Substitutions in a minibinder against an Rrf2 family regulator

The target is an Rrf2 family transcription regulator from Lactobacillaceae, possibly just one domain of it.

Target sequence: MQLAKSFEQAACVLVLLATQQPEIPLTADVLHERIGGSASYIRKIIRKLVVAGLVTSTSGNNGGVHLARSPEDISITDVVAAIEGTLQTFPNYGYFDRVFKDVEPVAHEGTKVVNGIFSRADQLWLDFLDQQKLATLIKELLVVTQIPVLDWTNYSDDKMAQLNALLSRMRAHK

The site covers a helix bearing Arg43, Lys44, Arg47, Val50 and Val51, the stretch from Val55 to Ser59, and His66 with the loop after it. The binder has 70 residues and two helices.

Starting binder: SSKELDKLEDEFDDISEKKGEVWFKKRSTKDKETKKKLEKKLKKLIKELKKIYDKLEEEEEKEEKKKKKK

Co-folded model of the target and the binder:
Amino acid sequence: MQLAKSFEQAACVLVLLATQQPEIPLTADVLHERIGGSASYIRKIIRKLVVAGLVTSTSGNNGGVHLARSPEDISITDVVAAIEGTLQTFPNYGYFDRVFKDVEPVAHEGTKVVNGIFSRADQLWLDFLDQQKLATLIKELLVVTQIPVLDWTNYSDDKMAQLNALLSRMRAHK
Amino acid sequence: SSKELDKLEDEFDDISEKKGEVWFKKRSTKDKETKKKLEKKLKKLIKELKKIYDKLEEEEEKEEKKKKKK
Repeated sequence: MQLAKSFEQAACVLVLLATQQPEIPLTADVLHERIGGSASYIRKIIRKLVVAGLVTSTSGNNGGVHLARSPEDISITDVVAAIEGTLQTFPNYGYFDRVFKDVEPVAHEGTKVVNGIFSRADQLWLDFLDQQKLATLIKELLVVTQIPVLDWTNYSDDKMAQLNALLSRMRAHK
Repeated sequence: SSKELDKLEDEFDDISEKKGEVWFKKRSTKDKETKKKLEKKLKKLIKELKKIYDKLEEEEEKEEKKKKKK
């Protein structure tokens, strides 16, 4: 049982958006260039994030993708829900009803017990991940005390050197 | 079909544009009554986007099945 590849891709999209300077919005094309894969698949991920209320996507003069919530208010559970939908690890294929049909109380109560166990386990898992905020993960990932303001649209060697220097300065001033 | 996918994608993008405009307006508004009105509009637009997204998912599944049956 594993999270989809698109969860990792969605997490990367959110990190890029959370660290992008607001004056230069990231476009779906730039996000696709950074992440790879098919352009249609990246657009699908962005649309899932829009439907989940985690990002805002616009076209036009200032078109781009923006965070719709503060990185302090986005949890891993929010991203899991956006990508995976409702978590239900035990789907109940009806085998308790089939196997124990001659002992109906066992079939009925067994299904309820197992549904209840996994429903509580699912909720515990989601509750733990709901405590894991995007802002905290970014700070840990980059070893900084504040979320940096970067420009992911610049691929030149000079801009990459400037980015590395910026992050080094931010880490030195912890 | 491919035409139906294009139509649904355009519809999604149009409603997503409207949602983005409302979201930015809500952030810049200080008046409590106007914020409430904009929040209600955001919820309606998100509900519309979810309906369109479900149709997109369904249509994409049809196109994938056609490719596998060649």

All structures and effects here are computed, and none has been confirmed by experiment. Each mutant is compared with the template, the best design so far.

Following Phe12Gln, the complex is predicted to be far less stable. Binder Phe12 lies against target Arg47, Val50 and Val51, while the mutant cannot be placed reliably. A polar amide is probably a poor cover for the valines.

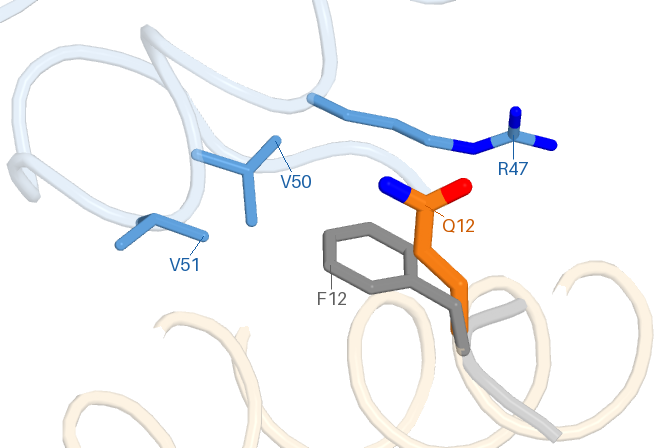
Phe12Gln overlaid on the template pose near Arg47, Val50 and Val51, with the old side chain gray, the new orange and target residues blue. Here and below, any dashes link polar atoms that lie close in one sampled model; the text follows the consensus of the predictions, so the two can differ.

Computed for Trp23Tyr, Leu56Gln and Lys70Gln together: much weaker binding. In the template, Trp23 touches target Ala68 and hydrogen bonds to its backbone, Leu56 grazes target Arg47, and Lys70 has no steady partner. The mutant's position is uncertain, and the blame cannot be divided.

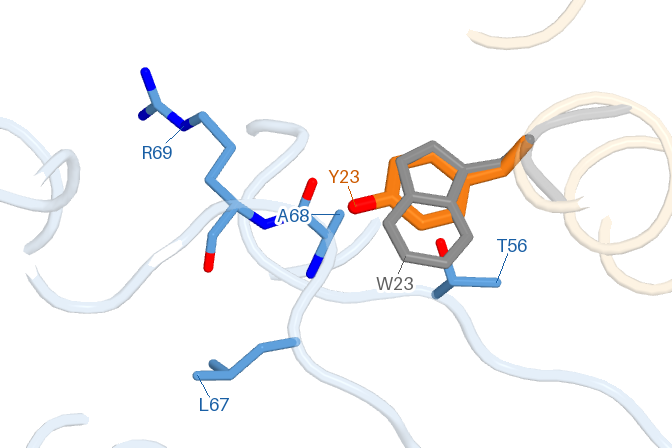
Trp23Tyr overlaid on the template pose near target Thr56, Ala68 and Arg69.

For the Glu9Tyr, Phe12Tyr and Lys50Glu mutant, predicted binding strength shrinks sharply. No dependable pose emerges. The changes remove the acid that pairs with target Arg47, add a hydroxyl near the valines and reverse a charge beside target Val51, and any of these could matter.

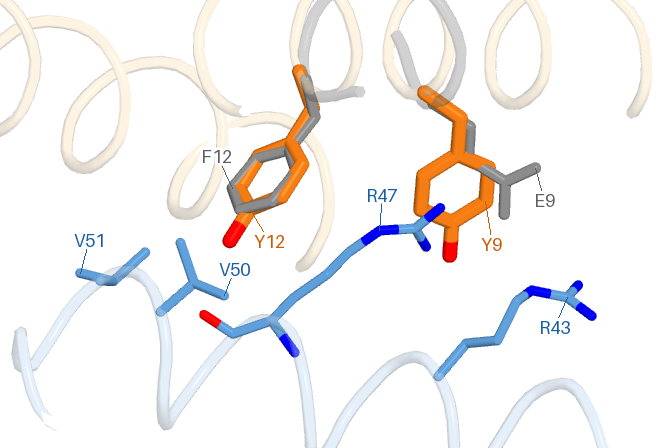
Glu9Tyr and Phe12Tyr overlaid on the template pose near target Arg47, Val50 and Val51.

Following Asp13Glu, the modelled complex is less stable. Asp13 forms a salt bridge with target Arg47, whereas glutamate only brushes target Ser57. Binder Leu56 and Glu60 pick up contacts with Arg47, apparently without compensating. The charge is unchanged, so the extra length may be the trouble.

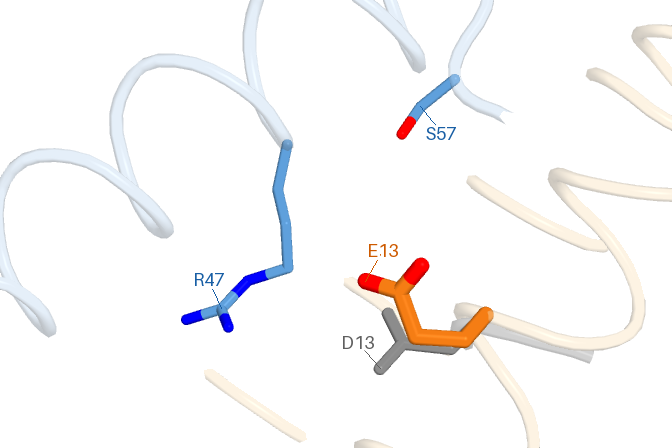
Asp13Glu with target Arg47 and Ser57.

Computed for Gly20Glu with Trp23Tyr: far weaker binding. Gly20 lies just within reach of target Thr56 and Thr58, and the mutant has no trustworthy placement. Both poor results with Trp23Tyr make the loss of the indole a suspect, though it is never tested alone.

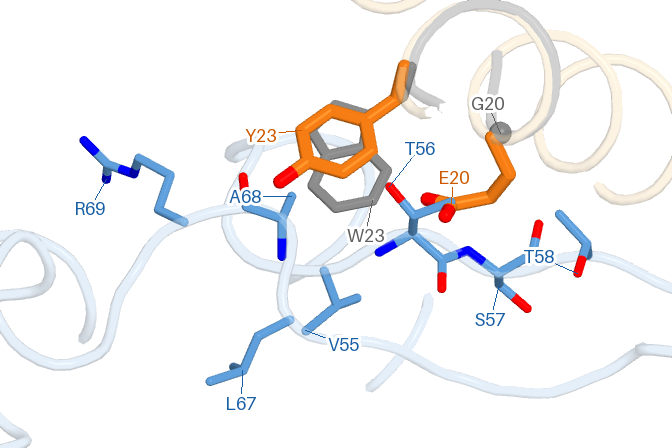
Gly20Glu and Trp23Tyr overlaid on the template pose near target Thr56, Thr58 and Ala68.

For the Phe24Asn and Tyr53Leu mutant, predicted binding strength grows, and it becomes the template. Asn24 gives up the ring's contact with target His66 and only skims Thr58. Leu53 keeps target Lys48 and Val51 but leaves Lys44 and Arg47. Binder Trp23 gains target Thr56, while several contacts go, including Asp13's salt bridge. Smaller side chains may let the helices settle better, but the contacts do not really explain the gain.

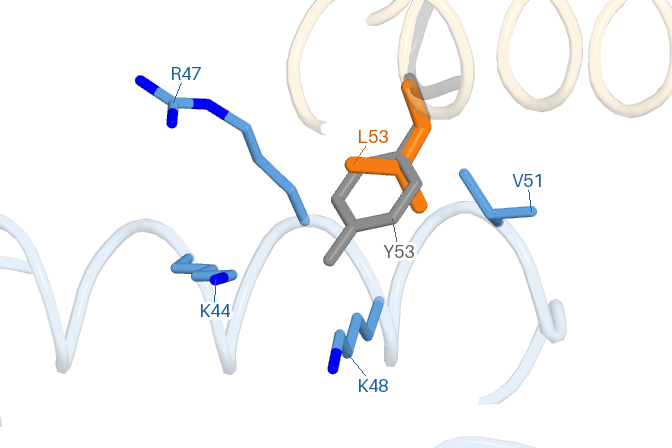
Tyr53Leu with target Lys44, Arg47, Lys48 and Val51.

Following Arg27Lys and Leu53Ala, the complex is predicted to be less stable. Neither residue at position 27 holds a steady contact. Alanine loses target Lys48 and Val51, only grazing Arg47, and the binder shifts. Its Glu9 leaves target Arg47 and its Glu17 loses a hydrogen bond to target Ser59, which new contacts from Lys19, Leu56 and Glu57 seem not to offset.

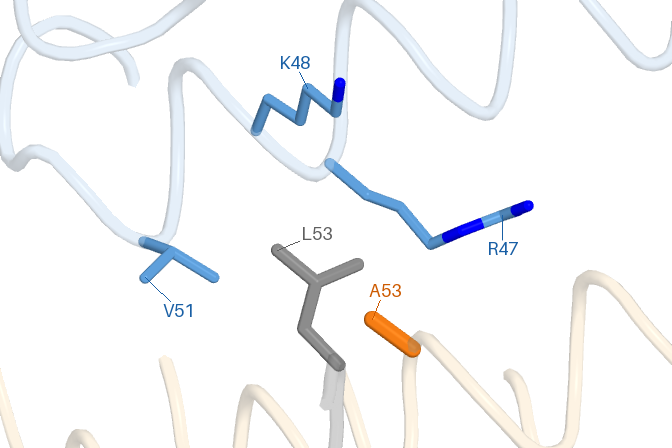
Leu53Ala with target Arg47, Lys48 and Val51.

Computed for Lys19Gln, Ile46Lys and Leu53Ala: tighter binding, so all three enter the template. Lys19 touches target Val50 and bonds to the backbone of Val55; in a shifted pose, Gln19 bonds to the backbone of Val51 and Gly53 instead. Lys46 rests against target Val51, which isoleucine hardly reaches, and Ala53 makes only glancing contacts. Binder Asp13 now hydrogen bonds to target Ser57, while Glu17 leaves Ser59. Since Leu53Ala appears in both a loss and a gain, its value probably depends on its company.

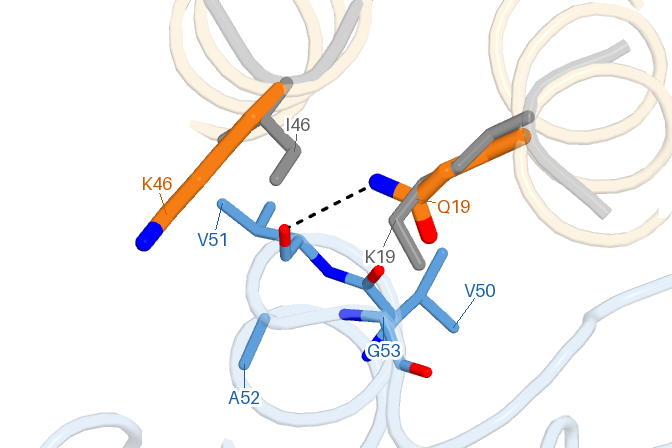
Lys19Gln and Ile46Lys near target Val50, Val51 and Gly53, with the old binder overlaid on the new pose.

For the Phe12His, Gln19Thr and Leu56Ala mutant, expected binding strength falls steeply. The model cannot settle on a pose. Histidine is more polar than the ring covering the target valines, threonine may be too short for Gln19's backbone bonds, and alanine offers target Arg47 less surface than leucine does. Their effects cannot be separated.

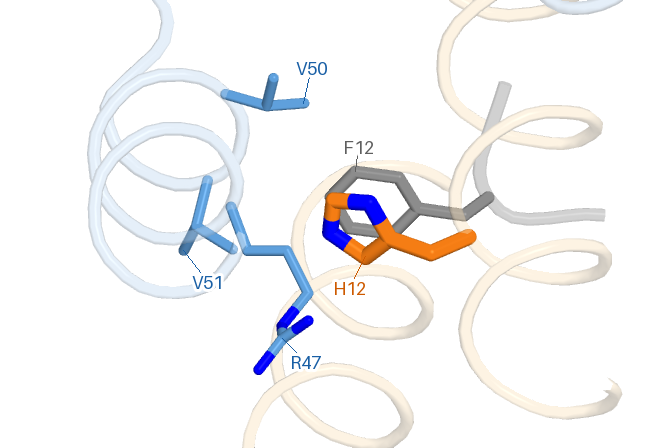
Phe12His with target Arg47, Val50 and Val51.

Following Gly20Glu alone, the modelled complex is more stable, and this becomes the template. Glycine has no steady contact here, while glutamate hydrogen bonds to target Thr56 and His66 and lies against Thr56 and Ala68, plausibly filling a vacant polar spot. Binder Gln19 also trades target Val51 for Val50. The earlier mutant containing Gly20Glu had both Trp23Tyr and a different template, and either could explain the contrast.

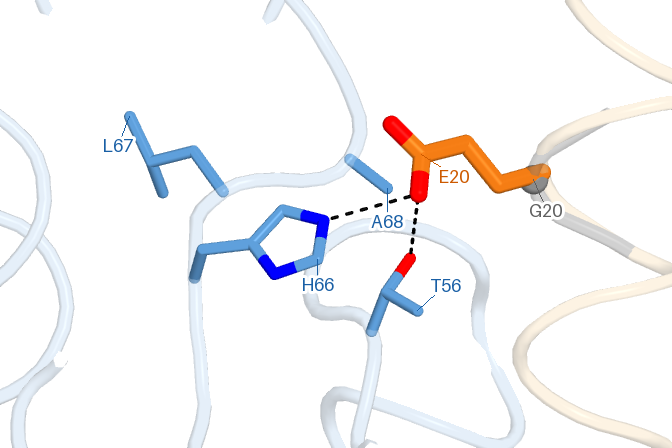
Gly20Glu with target Thr56, His66 and Ala68.

Computed for Leu49Asp: much weaker binding. Leu49 sits against target Val50 and Val51, and with aspartate no convincing complex is found. Burying a charge against these nonpolar side chains is probably costly.

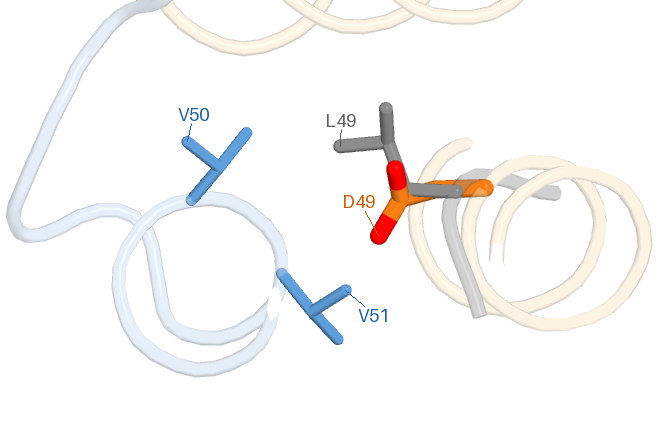
Leu49Asp overlaid on the template pose near target Val50 and Val51.

For the Phe12Tyr and Asp13Met mutant, predicted binding strength drops greatly. Tyrosine keeps target Arg47 and Val50 but loses Val51. Methionine touches only target Ser59, giving up aspartate's hydrogen bond to Ser57 and its contact with Thr58. Binder Glu57 also loses its salt bridge to target Lys44. Either substitution could be responsible.

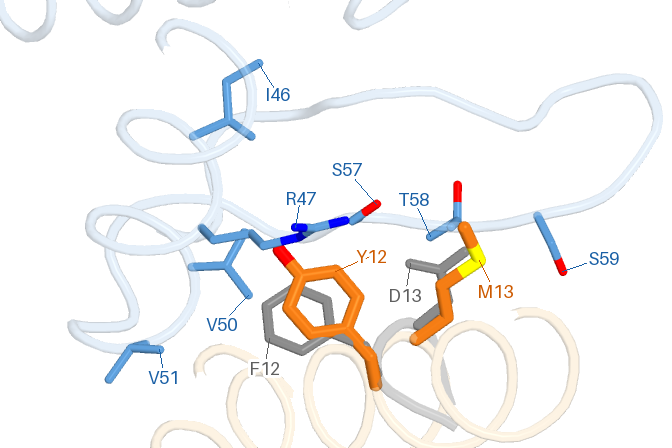
Phe12Tyr and Asp13Met with target Arg47, Val50, Val51 and Ser57 to Ser59.

Following Glu61Asp and Glu64Gln, the complex is predicted to be about equally stable, and the template stays. Asp61 just reaches target Lys44, where glutamate has no steady contact, and position 64 skims target Ser40 either way. Both look peripheral. Binder Glu9 loses its salt bridge to target Arg47 at no evident cost.

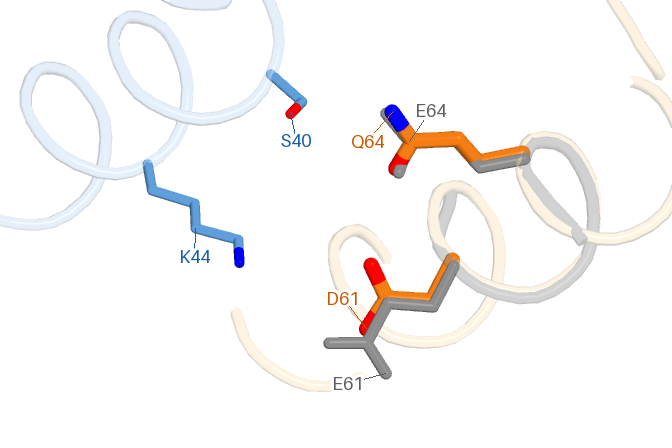
Glu61Asp and Glu64Gln with target Ser40 and Lys44.

Computed for Glu20Ser with Glu60Arg: far weaker binding. Serine loses the hydrogen bonds to target Thr56 and His66, presumably being too short. Glu60 forms salt bridges with target Arg43 and Arg47, and arginine puts a positive charge beside them instead. Both changes look unfavorable, though neither is isolated.

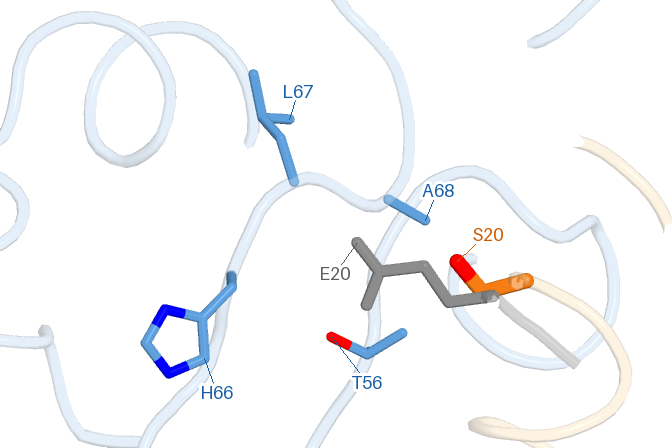
Glu20Ser with target Thr56, His66 and Ala68.

For the Phe12Ala, Asp13Glu and Glu17Met mutant, expected binding strength shrinks greatly. Ala12 loses the ring's hold on target Arg47 and the valines, and Met17 loses target Thr58. Glu13 hydrogen bonds to target Ser59 instead of Ser57, which binder Ser16 also leaves. The uncovered valines are a likely contributor.

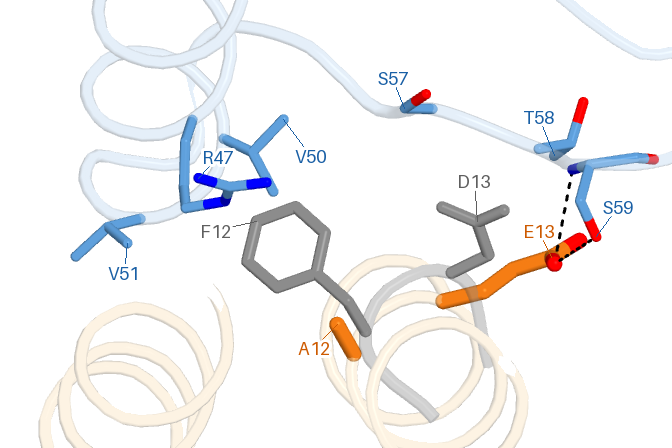
Phe12Ala and Asp13Glu with target Arg47, Val50, Val51 and Ser57 to Ser59.

The best design carries Lys19Gln, Gly20Glu, Phe24Asn, Ile46Lys and Tyr53Ala. It has a confidently modelled interface and is predicted to bind far better than the start.

Final binder: SSKELDKLEDEFDDISEKQEEVWNKKRSTKDKETKKKLEKKLKKLKKELKKIADKLEEEEEKEEKKKKKK

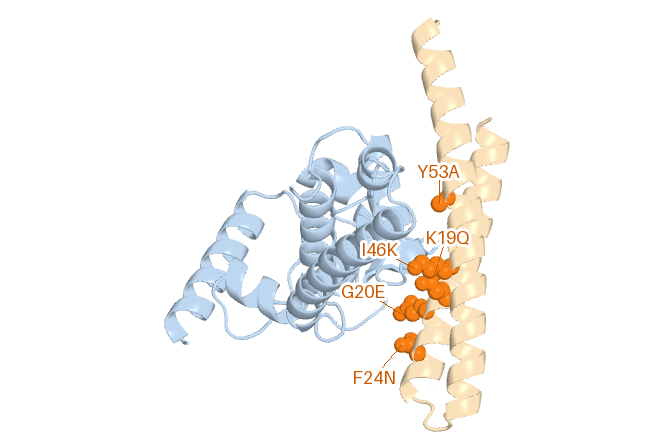
The final complex, with the target pale blue, the binder pale orange and the changed side chains as orange spheres.

The predictions favor nonpolar cover for target Val50 and Val51, supplied by binder Phe12 and Leu49 and flanked by Lys46 and Lys50. Along the target's strands they favor polar side chains of the right reach: Asp13 and Ser16 at Ser57, and Glu20 at Thr56 and His66. Binder Gln19 bonds to the target backbone nearby. Trp23, which ends up against target Arg69 and Asp73, looks worth keeping, as do the acids Glu57 and Glu60 facing target Lys44, Arg43 and Arg47. Positions 24 and 53 need no aromatic ring, and 61 and 64 tolerate mild changes.

The predictions argue against polar or small replacements for Phe12, a charge at 49 and longer side chains at 13. With less certainty, they also disfavor shortening Glu20 or placing a positive charge at 60.